# Side-chain choices for a minibinder against an IS110-like transposase domain

The target is a Bacteroidota protein containing a transposase IS110-like N-terminal domain, and the sequence shown may be only one domain of it.

Target sequence: MRKIHTHAAGIDIGARKIFVGLEGKEVKSFETFTDDLELAADYLIQNNISTVAMEATGVYWIILYNILQERGIDVWLVDGRSTKQSREEKQM

Its binding site combines a helical surface (target V59, W61, I62, I63, Y65, N66 and Q69), a strand (target D74 to L77) and nearby loop residues such as target A56 and D79.

Starting minibinder, 88 residues: PLPEFREALASYELMRNQASMYAEWLVNARGRMSEEEYRSAANYFLRKLGEAFEEYLAEVERTVPEYLDMFREMAREVMDEMRRRLGV

Folding the sequences together gives this model.
Amino acid sequence: MRKIHTHAAGIDIGARKIFVGLEGKEVKSFETFTDDLELAADYLIQNNISTVAMEATGVYWIILYNILQERGIDVWLVDGRSTKQSREEKQM
Amino acid sequence: PLPEFREALASYELMRNQASMYAEWLVNARGRMSEEEYRSAANYFLRKLGEAFEEYLAEVERTVPEYLDMFREMAREVMDEMRRRLGV
């Protein structure tokens, strides 16, 4: 088994839920209300996550970023959706 | 002040403050990436921040249109400052 990134997680932002992916764990979802986002941050801290990659979708990513950075979690805004769309268009 | 104006101002301040914090973080992270990676991340951030301000300004137009020009100029100033800090 390859070495995993023990301190990193991915977050996918949906309209009503966010989806948090950790290496070796089932994806866990949280509602997008502030209290639920705080629970998502707690979950990340409990799992010793210090870095998150997430898409900057709409204005919502600013709220989530605020919560994560207050917990000392580094956030990498990544172009997952635009990159996927570009790759798919190129492959066609 | 109208409650809608106060809400518009609070939203602007959150966006400005979070944008400044992320730009600072990205500048500090520059040494952990190639110059190409840095420019790509900086340009992505700037594009998405601009999109967020456009959504914000659409809401300002619906709620406090008499202040639209003011908030548009304020958003432009934030975008200019972020470009300066990031060096792109």

The binder presents two helices. Helix 1 carries M15, Q18, M21, Y22 and W25, while helix 2 carries Y44, F45, R47, K48, A52 and E55. Each trial mutates the incumbent, meaning the best design so far, and is compared with it. Residues belong to the binder unless marked as the target's. All structures and changes in binding are computed, not measured.

## Trial 1: Y22Q

Q: Does Y22Q undermine what the starting design already does well?

A: Yes, predicted binding is far worse. Y22 rests against target Y65 and L77 and hydrogen-bonds to the backbone of target V75 and L77. The glutamine variant cannot be placed reliably on the target. Glutamine can form hydrogen bonds, but probably lacks the reach and flat surface to bridge helix and strand. Y22 stays.

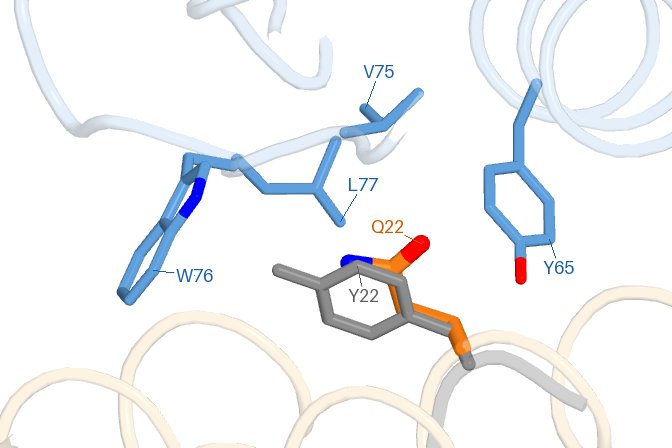
Y22Q is overlaid on the earlier pose beside target Y65, V75, W76 and L77, with the old side chain gray, the new one orange and target residues blue. Throughout, dashed lines are the polar contacts of just the one model drawn; the text counts only contacts that most of the models share.

## Trial 2: Y22W

Q: Is Y22W an improvement over the incumbent?

A: No, it is a large predicted step backward, with no dependable binding geometry. Tryptophan keeps an aromatic face, but it is bulkier and lacks tyrosine's hydroxyl, so it may fit poorly against the target strand. Y22 is kept.

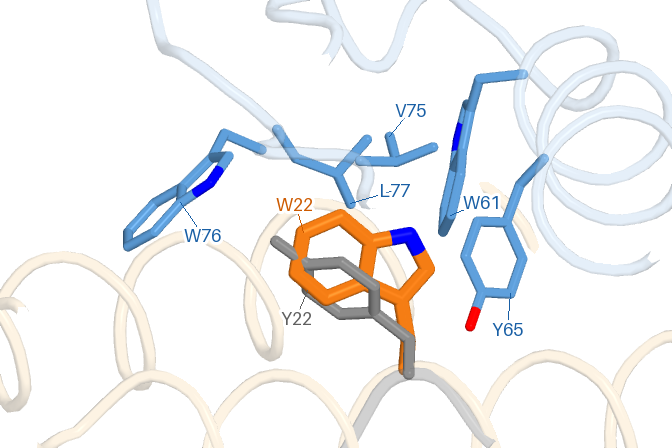
Y22W is overlaid on the earlier pose near target W61, Y65 and L77.

## Trial 3: Q18V

Q: For binding to the target, is Q18V an upgrade or a downgrade?

A: A predicted upgrade. Q18 touches target I62, Y65 and N66, hydrogen-bonding to the last. Valine gives up that bond but still meets target I62 and Y65. Meanwhile, L14 gains contact with target I62, and M21 with target Y65. A compact nonpolar side chain plausibly lets helix 1 settle against this largely hydrophobic patch. Q18V is carried forward.

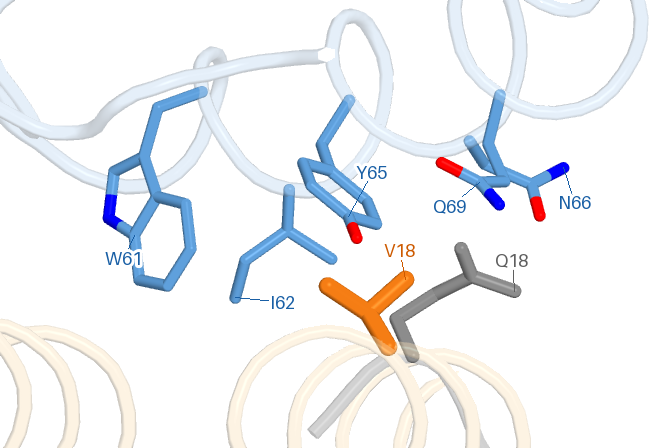
Q18V is shown with target I62, Y65 and N66.

## Trial 4: M15Y and L49W

Q: How do M15Y and L49W together alter the interaction?

A: The modelled interaction is greatly diminished. In the incumbent, M15 lies against target I62, and L49, on helix 2, against target W61. The variant has no trustworthy placement. Larger rings may crowd the interface, although neither mutation can be blamed individually. Both are dropped.

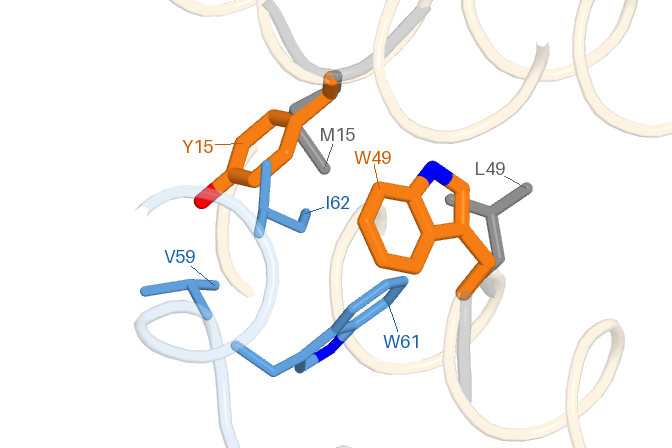
M15Y and L49W are overlaid on the earlier pose near target V59, W61 and I62.

## Trial 5: Y22R and K48A

Q: Is binding preserved with Y22R and K48A?

A: No, it is predicted to fall sharply. Arginine puts a flexible, charged chain where a ring meets target Y65 and L77, and alanine shortens the side chain that touches target A56. Either could matter, and the complex is too uncertain to show new contacts. The incumbent stands.

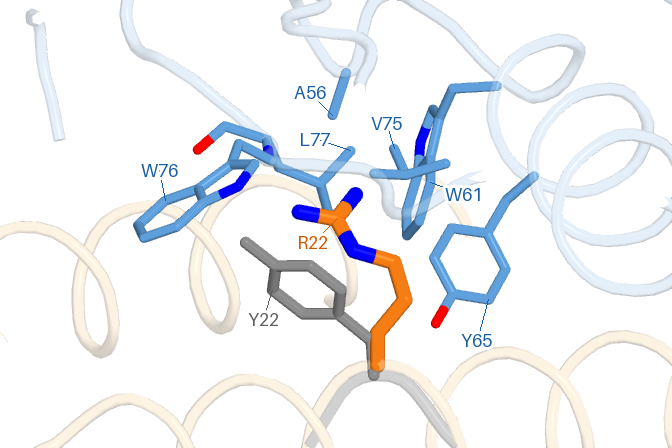
Y22R is overlaid on the earlier pose near target A56, Y65 and L77.

## Trial 6: Y22F

Q: Would Y22F hurt the binder's grip?

A: Yes, it is expected to weaken binding greatly, leaving the binder's position unsettled. Phenylalanine removes only the hydroxyl, which suggests that the hydrogen bond from Y22 to the backbone of target L77 is central. A ring alone cannot satisfy a strand's polar backbone groups. Tyrosine remains.

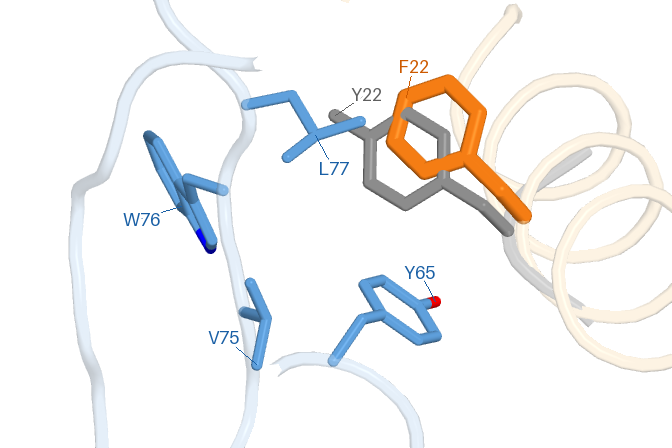
Y22F is shown with target Y65, V75, W76 and L77.

## Trial 7: E37W and K48H

Q: Do E37W and K48H undermine the incumbent's strengths?

A: Yes, computed binding is far poorer, and no convincing complex emerges. On helix 2, E37 has no stable target contact, while K48 lies against target A56. Histidine may substitute poorly for lysine's long chain, but an indirect effect of W37 cannot be excluded. Neither is kept.

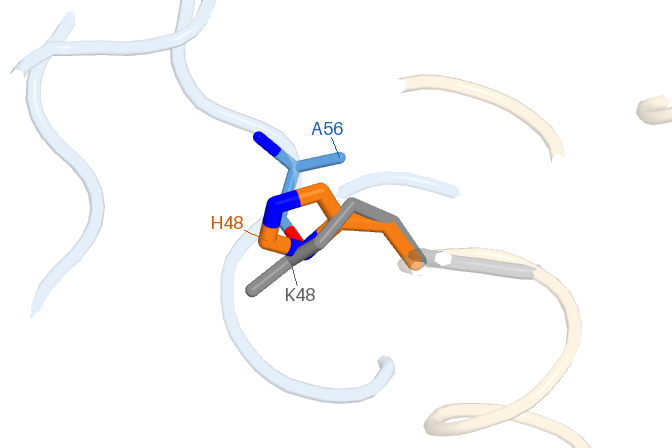
K48H is overlaid on the earlier pose beside target A56.

## Trial 8: S11M and M21H

Q: Is the variant with S11M and M21H an improvement?

A: Yes, a predicted improvement. On helix 1, S11 makes no lasting contact, whereas the longer, nonpolar M11 reaches target I62. H21 keeps methionine's contact with target Y65, adds target Q69 and hydrogen-bonds to both. The salt bridge from R47 to target D79 is lost. Either mutation could account for the gain, and both are carried forward.

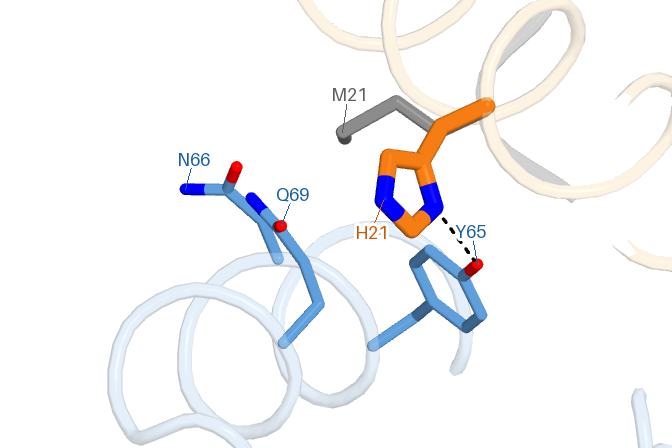
M21H is shown with target Y65, N66 and Q69.

## Trial 9: V18L

Q: Is V18L an upgrade or a downgrade?

A: A large predicted downgrade. V18 now nestles among target I62, Y65 and N66, whereas the leucine variant finds no reliable fit. Both residues are nonpolar, so leucine's extra length and different branching are the likely trouble. V18 stays.

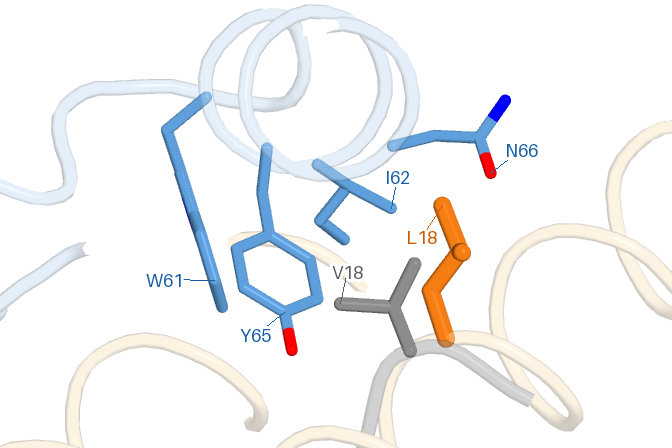
V18L is shown with target W61, I62, Y65 and N66.

## Trial 10: L14Q and Y22L

Q: How do L14Q and Y22L change the interaction?

A: The computed interaction is much diminished, and its geometry is uncertain. Glutamine makes position 14 polar where helix 1 covers target I62, I63 and N66. Leucine at 22 cannot supply tyrosine's hydrogen bond to target L77. That loss may suffice, but this pair does not separate the effects. Both are discarded.

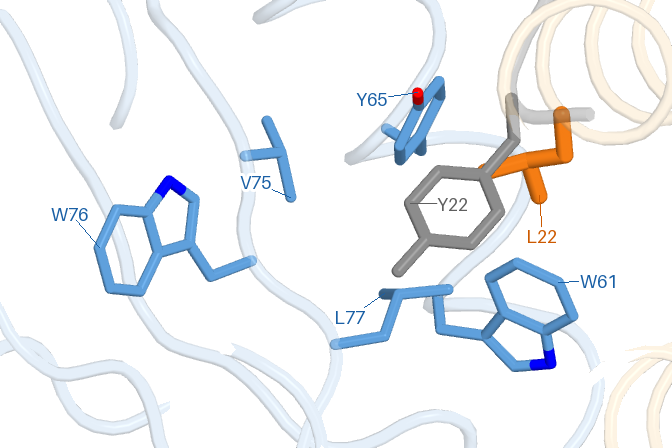
Y22L is shown with target W61, Y65 and L77.

## Trial 11: L14F

Q: Is binding preserved in the L14F variant?

A: No, predicted binding is greatly reduced. Like leucine, phenylalanine touches target I62, I63 and N66, but M11 loses its contact with target I62. The rigid ring may displace its neighbour, though the contacts alone hardly explain so large a drop. L14 is retained.

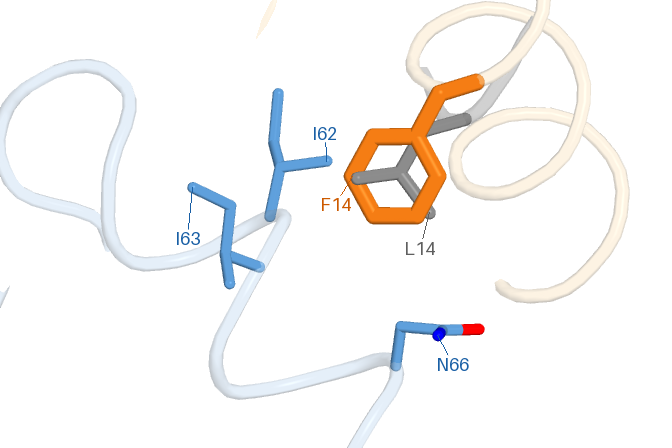
L14F is shown with target I62, I63 and N66.

## Trial 12: V18M and E55R

Q: Would V18M with E55R hurt the binder's grip?

A: Yes, the pair is expected to weaken it. M18 reaches target W61 but leaves target N66, and R55 keeps target V59 but leaves target G58. M11 no longer packs against target I62, nor H21 against target Y65, and F45 shifts from target W61 to target L77. R47 regains its salt bridge with target D79. The longer side chains seem to reseat the binder, with neither singled out as the cause. The incumbent holds.

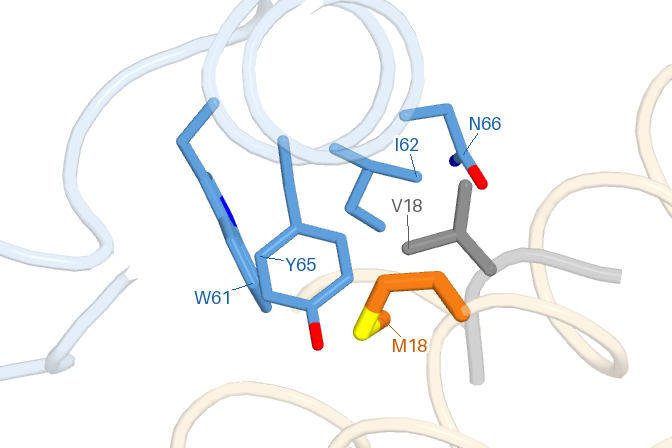
V18M is shown with target W61, I62, Y65 and N66.

## Trial 13: Y22I

Q: Does Y22I undermine what the incumbent does well?

A: Yes, modelled binding is worse. Isoleucine touches target W61, Y65 and M92 but loses the packing and hydrogen bond at target L77. H21 also loses its bond to target Y65, and W25 moves from target W76 to target Q91. This alternative packing may explain why the loss is milder than with other replacements of Y22. The mutation is dropped.

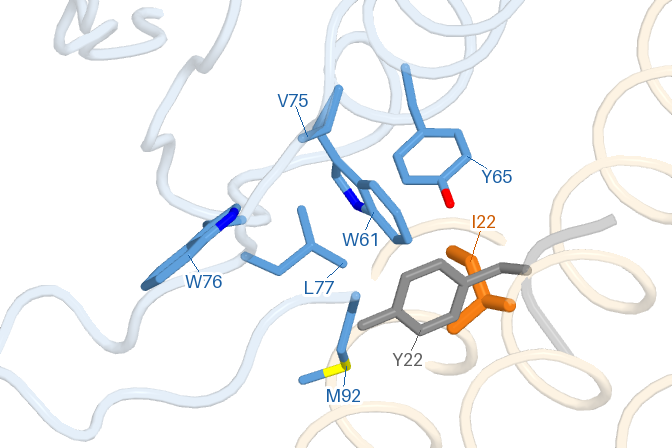
Y22I is shown with target W61, Y65, L77 and M92.

## Trial 14: E55K

Q: Is E55K an improvement over the incumbent?

A: No, it is predicted to be on par. Binder E55 touches target G58 and V59, while lysine keeps only target G58. Tolerance of a charge reversal suggests that charge matters little here. E55 stays.

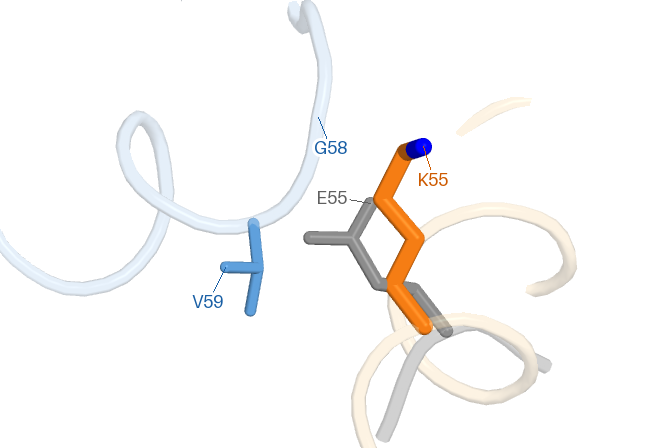
E55K is shown with target G58 and V59.

## Trial 15: H21V and E55L

Q: Is H21V with E55L an upgrade or a downgrade?

A: Neither; the prediction is a sideways move. V21 still contacts target Y65 and Q69 without histidine's hydrogen bonds, and L55 touches only target G58. Those bonds therefore look dispensable, unless the two mutations offset each other. Neither is adopted.

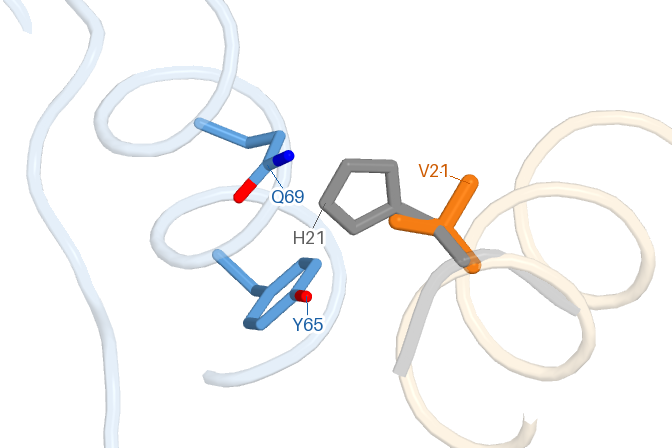
H21V is shown with target Y65 and Q69.

## Trial 16: L14K

Q: How does L14K alter the interaction?

A: It leaves the modelled interaction essentially unaltered. Lysine keeps leucine's contacts with target I62, I63 and N66, probably laying its flexible hydrocarbon stem on the surface while its charged tip faces water. The incumbent keeps L14.

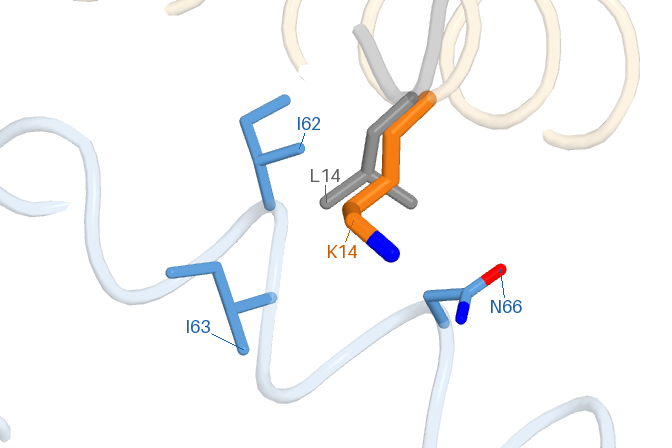
L14K is shown with target I62, I63 and N66.

## Trial 17: V18A

Q: Is binding preserved in the V18A variant?

A: Yes, predicted binding is essentially preserved. Alanine keeps target I62 and Y65 but loses target N66, which gains hydrogen bonds from N17 and the backbone of L14. L14 loses some packing, and H21 its bond to target Y65. These exchanges appear to balance, consistent with a position that suits small side chains. V18 remains.

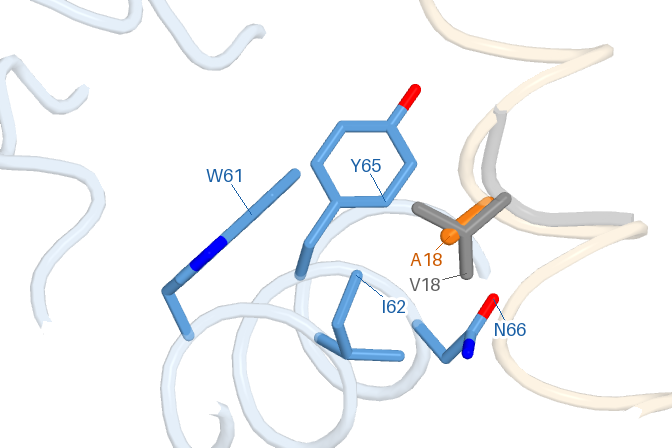
V18A is shown with target W61, I62, Y65 and N66.

## Trial 18: W25K

Q: Would W25K hurt the binder's grip?

A: No, it is expected to improve it. In the incumbent, W25 leans on target W76. Lysine preserves that contact and adds a salt bridge with target D74, while Y22 gains contact with target W76. Lysine plausibly suits this strand by offering a nonpolar stem to the ring and a positive tip to the carboxylate. W25K is carried forward.

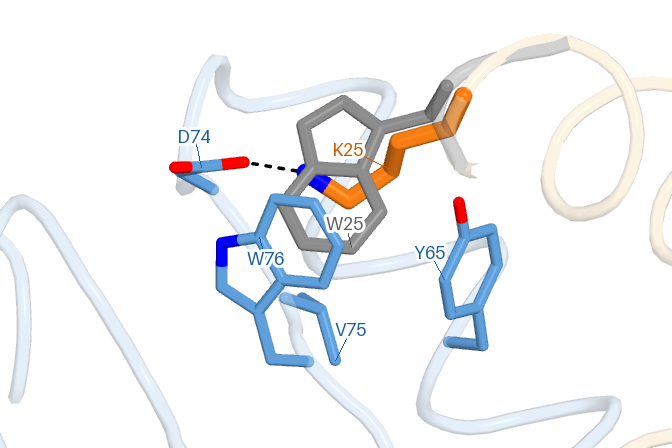
W25K is shown with target Y65, D74, V75 and W76.

## The resulting design

The best design carries S11M, Q18V, M21H and W25K. It is predicted to bind far better than the start, with a confidently modelled interface.

Final sequence: PLPEFREALAMYELMRNVASHYAEKLVNARGRMSEEEYRSAANYFLRKLGEAFEEYLAEVERTVPEYLDMFREMAREVMDEMRRRLGV

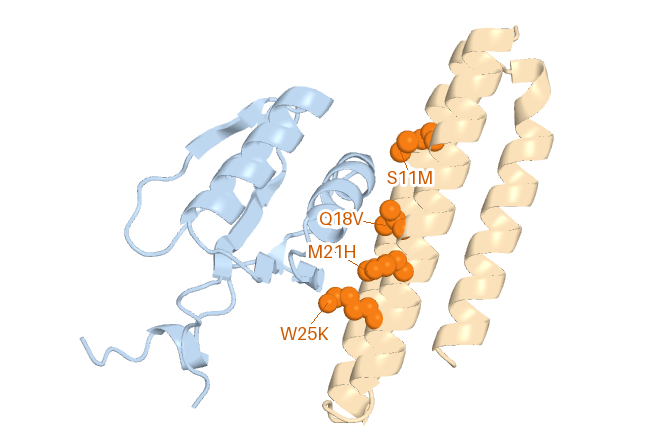
The final complex shows the target in pale blue and the binder in pale orange, with side chains that differ from the start as orange spheres.

## What this target wants from a binder

The predictions favor tyrosine at binder position 22, with its ring against target Y65 and its hydrogen bond to the backbone of target L77. Every variant replacing it fares worse. They also favor a small nonpolar residue at 18, either valine or alanine, and lysine at 25 beside target D74 and W76. M11 and H21 help as a pair, reaching target I62 and target Y65 and Q69 respectively. Position 14 accepts leucine or lysine, while 55 and perhaps 21 tolerate varied chemistry.

On helix 2, Y44 hydrogen-bonds to the backbone of target A56 and V78, F45 and L49 cover target W61, and A52 meets target V59, though no trial isolates their contributions.

The predictions argue against longer side chains at 18 and phenylalanine at 14. With less certainty, because the mutations come in pairs, they also discourage large rings at 15 and 49 and replacement of K48.